Designing a minibinder against Chlorobium acylphosphatase

The binder covers a patch of Chlorobium acylphosphatase made of a helix, the loop leading into it, and neighbouring strands and loops, including the end of the chain. This surface mixes exposed backbone, positive charges and hydrophobic side chains.

Target sequence: MTRRVHLIVSGRVQSVGFRMFIDRAARELQLSGWVKNLTGGNVEVNAQGAAPMIDELIKRAETGPSKSQVTGISIRELEPDSSLSGFSVIF

Starting binder, 90 residues: MSFKEIKKEMKKFFKELKKIVIKKGDFDLADEVEDFLNDFLDSEEDFEDYKRYFYDFIKVILKKYKPDVEDVVKRFLEKTGLSEFKKLLR

The predicted pose of the binder on its target:
Amino acid sequence: MTRRVHLIVSGRVQSVGFRMFIDRAARELQLSGWVKNLTGGNVEVNAQGAAPMIDELIKRAETGPSKSQVTGISIRELEPDSSLSGFSVIF
Amino acid sequence: MSFKEIKKEMKKFFKELKKIVIKKGDFDLADEVEDFLNDFLDSEEDFEDYKRYFYDFIKVILKKYKPDVEDVVKRFLEKTGLSEFKKLLR
């Protein structure tokens, strides 16, 4: 079953390699979508793929890279979008 | 050039870029320049994996401020030998 999620990750999550950590995880999990930094310090993730792989991405996002400190993740379910392909970091 | 030397040149390069972007009054992009550099310095990936992120980010900066930053980008690419990125300048 395909899931699409929108995540807002809060904490010390910018300037600690978080976007690259998510991009690497998403590629390993064969997910589509993107990750970007938001003004104000949060990280936004849009990810789509197999339901177990989405669960795993969320689990990895809660941990983050070693220099990060995640204090919260807001999760919103979205309808799948067949036009999404690949995963990228947005600047 | 070694990975360590490239990191040193990247720090100089992004400091120059940040100054130019601040002079243009684009403080959001100046923050993004700092975030990109810090993401690179804290990344567990080697420079070969990082090159894709670098290419995409410099493309954004050049699209916005090419006349102001083109020479800094040229000097960086010449000094580091990153010839595969020279097409960013065309």

The target's loop runs from Q14 to G17, and its helix presents R19, M20, D23, R24 and R27, with N37, K67, V89 and F91 around them. The binder meets them mainly with its second and third helices. All structures and binding outcomes here are computed, and none has been checked by experiment.

1. The first variant combines Y53→R and F57→M in the binder's third helix. Y53 lies against target M20, D23 and V89 and hydrogen-bonds to D23, while F57 rests on target F91. The predicted grip loosens greatly. No reliable pose emerges. Replacing both rings probably strips away hydrophobic contact, though the changes cannot be judged separately.

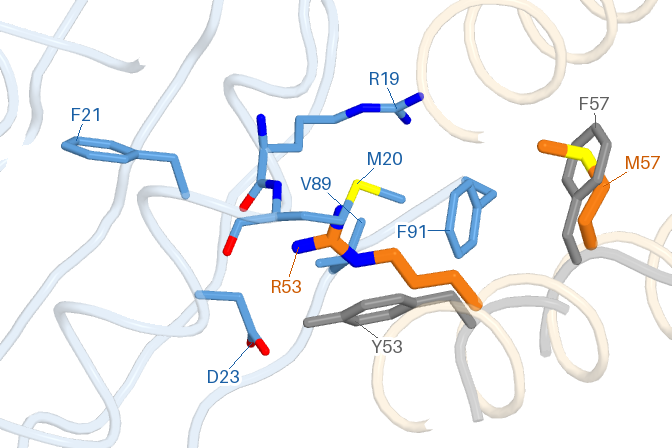
Y53→R and F57→M laid onto the earlier pose near target M20, D23, V89 and F91, with old side chains gray, new ones orange and target residues blue. In every panel, a dashed line is a polar contact in that particular model; only those that persist from model to model count as bonds in the text.

2. E32→D and D35→R alter the second helix, where E32 forms a salt bridge with target R19 and D35 hydrogen-bonds to target S15 and N37. Predicted binding goes down steeply. Again the binder has no dependable placement. Shortening one acid and reversing the other's charge plausibly suits the positive R19 poorly.

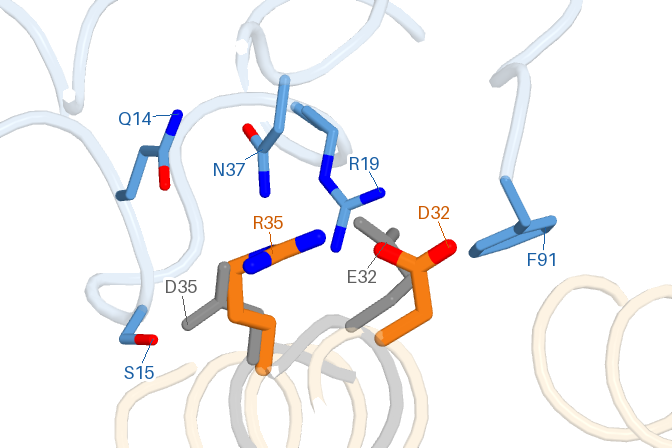
E32→D and D35→R near target S15, R19 and N37.

3. D39→S changes a second-helix residue that hydrogen-bonds to the backbone of target V16 and G17, touches G17 and M20, and pairs with R19. In the model, this appears to boost binding greatly. Serine keeps the G17 hydrogen bond and the M20 contact, and binder D35 gains a bond to the S15 backbone. A small, neutral side chain may fit this close approach better, even at the cost of a salt bridge. S39 is carried forward.

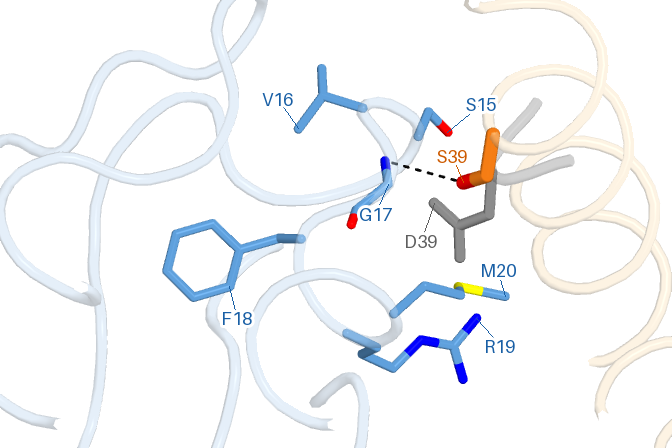
D39→S beside target V16, G17, R19 and M20.

4. F57→H replaces the binder ring that rests on target F91. This variant is predicted to bind far more weakly than the best design so far. Histidine touches M20 and F91, but the pose shifts, and binder F36 loses F91 while D35 loses N37. A polar ring probably suits this hydrophobic patch poorly.

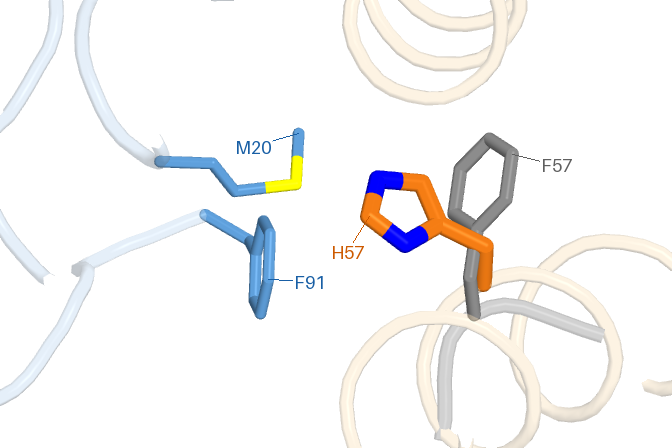
F57→H near target M20 and F91, with the old binder laid onto the new pose.

5. R52→K and V60→A both lie in the third helix. R52 forms a salt bridge with target D23 and lies against the like-charged R27, while V60 only grazes target F91. The modelled grip loosens markedly. Lysine loses the bridge but stays beside R27, and alanine makes no lasting contact. Keeping the repulsion without the attraction could hurt, although either change may contribute.

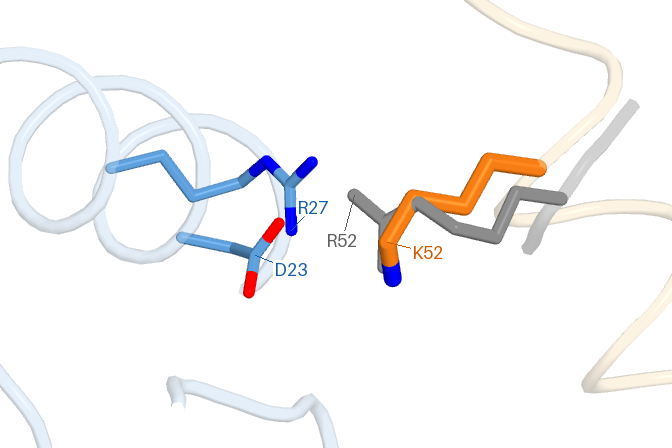
R52→K near target D23 and R27.

6. S39→T adds a methyl group to the binder residue that bonds to the target's G17 backbone and touches M20. Computed binding goes down sharply. Threonine keeps both contacts but also presses against G17, as aspartate did, and binder D35 loses N37. There seems to be little room for anything larger than serine.

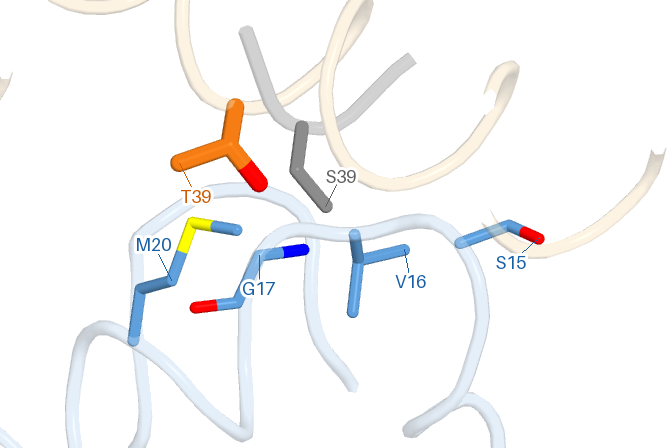
S39→T beside target G17 and M20.

7. F57→L puts an aliphatic side chain in place of the ring that meets target F91. The prediction suggests that this severely compromises binding. Leucine still reaches F91, but binder F36 no longer does, as with histidine. Hydrophobicity alone seems insufficient, and phenylalanine's shape may hold the cluster together.

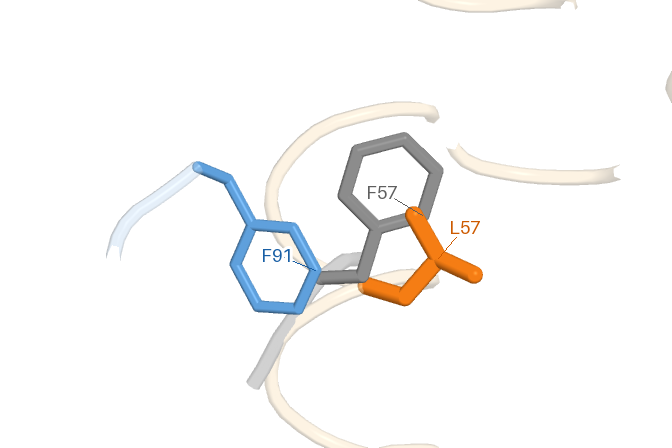
F57→L next to target F91.

8. F36→H changes the second-helix ring that lies against target M20 and F91. This variant is expected to bind more weakly than the best design so far. Histidine keeps both partners, but the pose moves and binder D35 loses its bond to N37. Here too the patch seems to prefer a nonpolar ring.

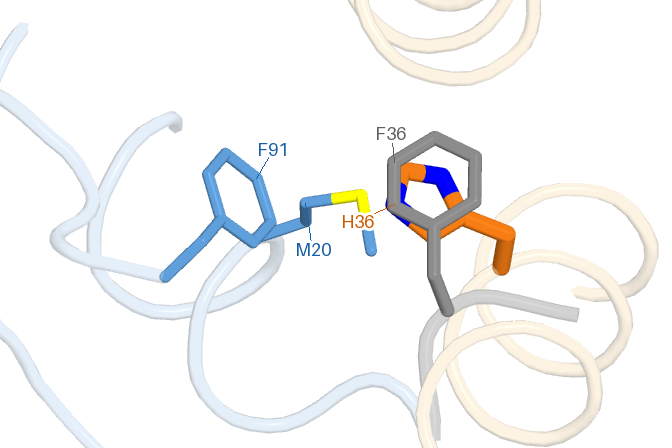
F36→H near target M20 and F91.

9. D35→Q and E45→Q remove two binder charges. D35 now bonds to target S15 and N37 and pairs with R19, while E45, in a loop, pairs with target R24. The predicted grip loosens considerably. Q35 hydrogen-bonds to Q14 and N37, and Q45 to R24, but both salt bridges vanish, along with the bond from binder S39 to G17. The new hydrogen bonds apparently cannot compensate.

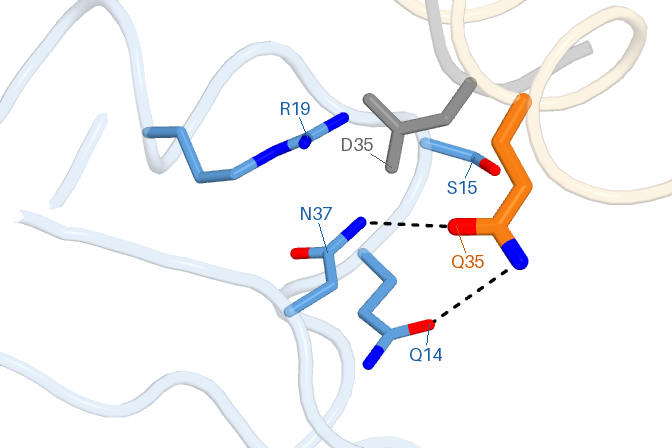
D35→Q among target Q14, S15, R19 and N37.

10. D31→Y and E45→F introduce two rings. D31, in the second helix, has no stable target contact, and E45 pairs with target R24. Predicted binding goes up. Y31 lies against target Q14 and hydrogen-bonds to it, while F45 finds no steady partner in this structure. The Q14 contact may explain the gain, but neither change is tested alone. Both are carried forward.

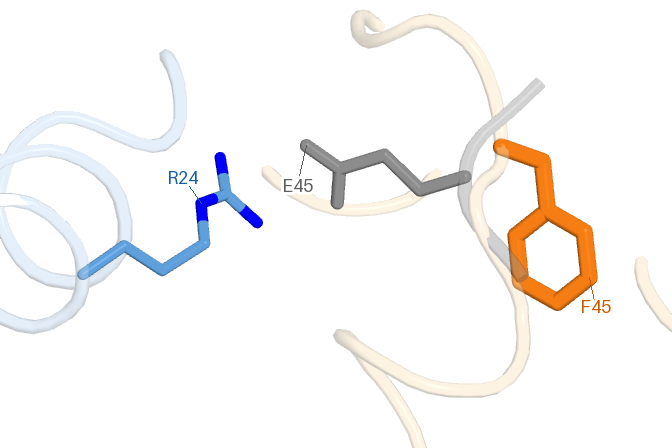
E45→F near target R24.

11. R52→K returns, now with Y53→M. R52 pairs with target D23, and Y53 touches M20, D23 and V89 while hydrogen-bonding to D23 and the M20 backbone. In the model, the pair appears to compromise binding. Methionine keeps the packing but neither hydrogen bond, and lysine only brushes target R27 and F87. Losing both polar links to D23 is a likely cause.

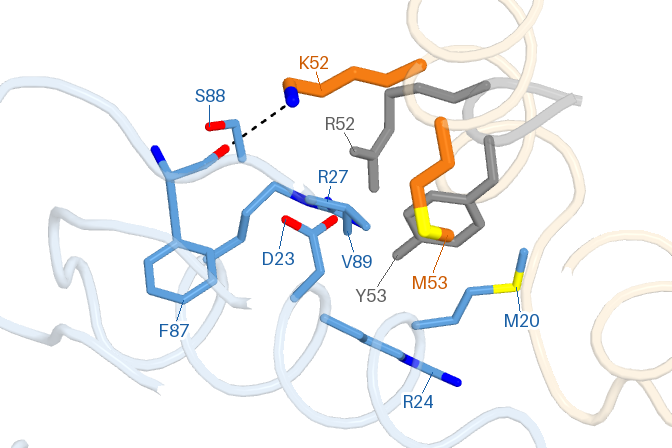
R52→K and Y53→M near target M20, D23, R27 and V89.

12. V60→A is tested alone, at a binder position that now has no lasting target contact. This variant is predicted to bind more weakly than the best design so far. Alanine makes no steady contact either, so the contacts do not explain the loss. Valine may help support the binder's own structure.

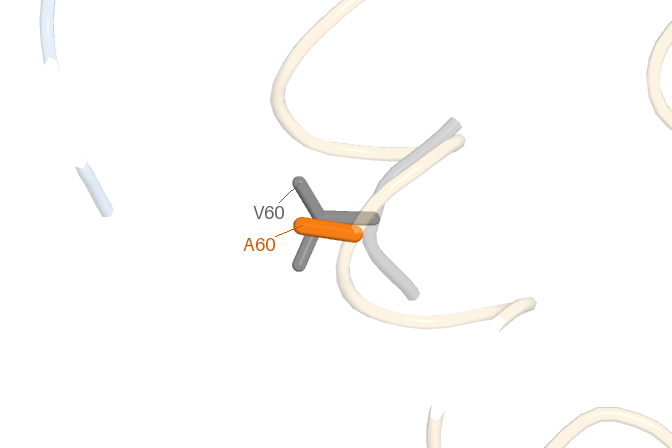
V60→A, with no target residue close enough to be drawn.

13. F57→Y adds a hydroxyl to the binder ring resting on target F91. The computed grip loosens greatly. Tyrosine still meets F91, but binder F36 loses that contact, as it does with histidine and leucine at 57. The cluster seems sensitive to both shape and polarity.

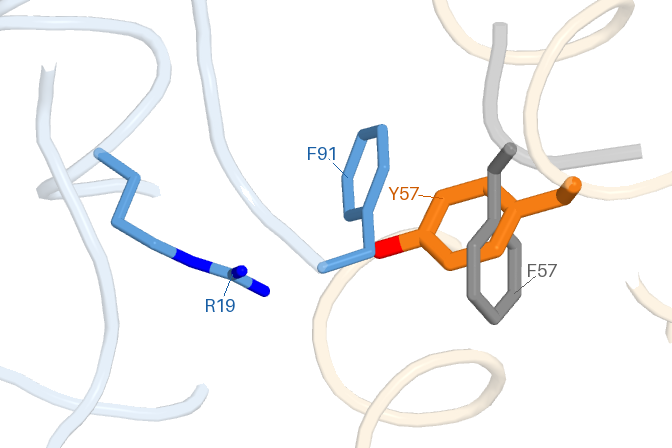
F57→Y near target R19 and F91.

14. D35→Q now comes alone, replacing the binder acid that links target S15, R19 and N37. Predicted binding goes down steeply. Glutamine bonds to Q14 and S15 but loses R19 and N37, and binder S39 again loses its bond to G17. This change is costly by itself, probably because the site needs a short, negative side chain.

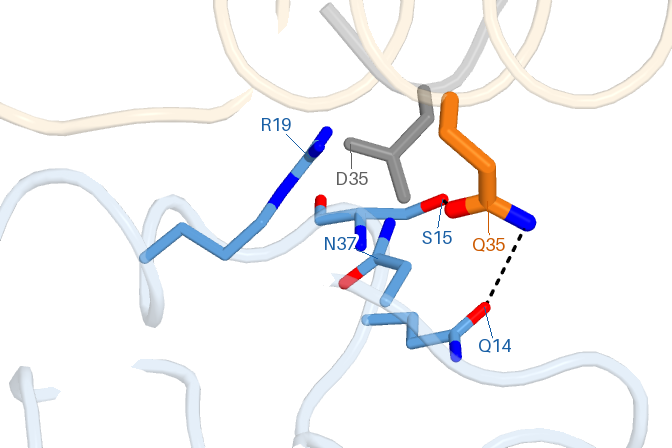
D35→Q among target Q14, S15, R19 and N37.

15. D42→N neutralizes a second-helix residue that by now only skims target S15 and K67. The model suggests that this boosts binding. Asparagine hydrogen-bonds to the S15 backbone and lies against K67. Its amide can donate a hydrogen bond, which aspartate normally cannot, and this may explain the gain. N42 is carried forward.

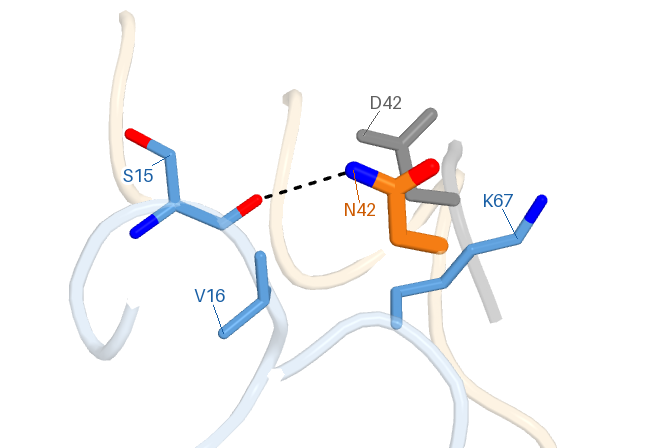
D42→N near target S15, V16 and K67.

16. I22→K changes a first-helix residue with no stable target contact. This variant is predicted to bind about as strongly as the best design so far. Lysine also stays clear of the target, which probably explains the indifference, although binder Y50 gains a contact with M20. I22 is retained.

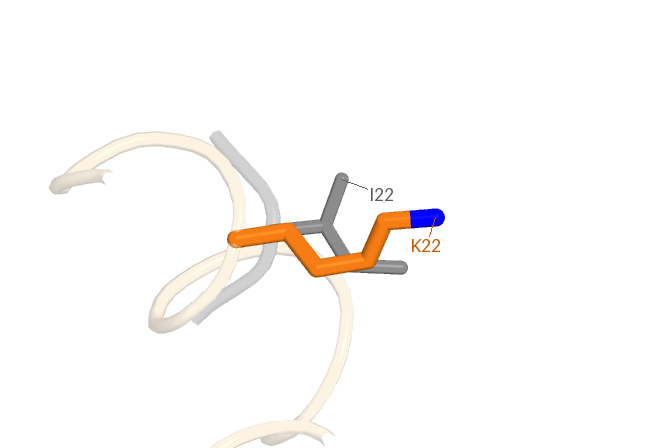
I22→K, with no target residue near enough to be shown.

The best design overall is variant 15, carrying D31→Y, D39→S, D42→N and E45→F. Its interface is modelled with confidence, and it is predicted to bind far better than the start. In its final model, binder F45 does lie against target M20 and R24, D49 pairs with R24, and E44 hydrogen-bonds to S66.

Final binder: MSFKEIKKEMKKFFKELKKIVIKKGDFDLAYEVEDFLNSFLNSEFDFEDYKRYFYDFIKVILKKYKPDVEDVVKRFLEKTGLSEFKKLLR

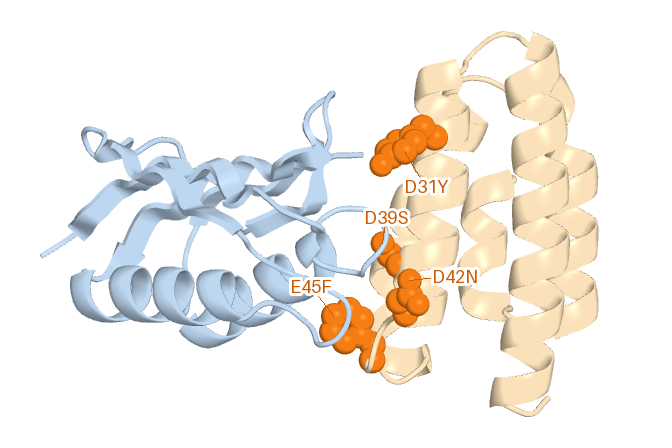
The final complex, with the target pale blue, the binder pale orange and the side chains that differ from the start as orange spheres.

Against the target's hydrophobic M20, V89 and F91, the predictions favor phenylalanine at binder positions 36 and 57 and tyrosine at 53. Y53 and R52 also hold target D23, although they are only ever changed alongside another residue. Along the target's loop, the predictions favor compact polar side chains: aspartate at 35 for S15, R19 and N37, serine at 39 for the G17 backbone, and asparagine at 42 for the S15 backbone. E32 supplies a further acid for R19, and Y31 and F45 are favored as a pair at the edges.

The predictions argue against extra bulk at 39, a longer neutral side chain at 35, histidine at 36, even close substitutes for F57, and trimming V60. They also caution against chasing salt bridges, since two of the favored variants give one up.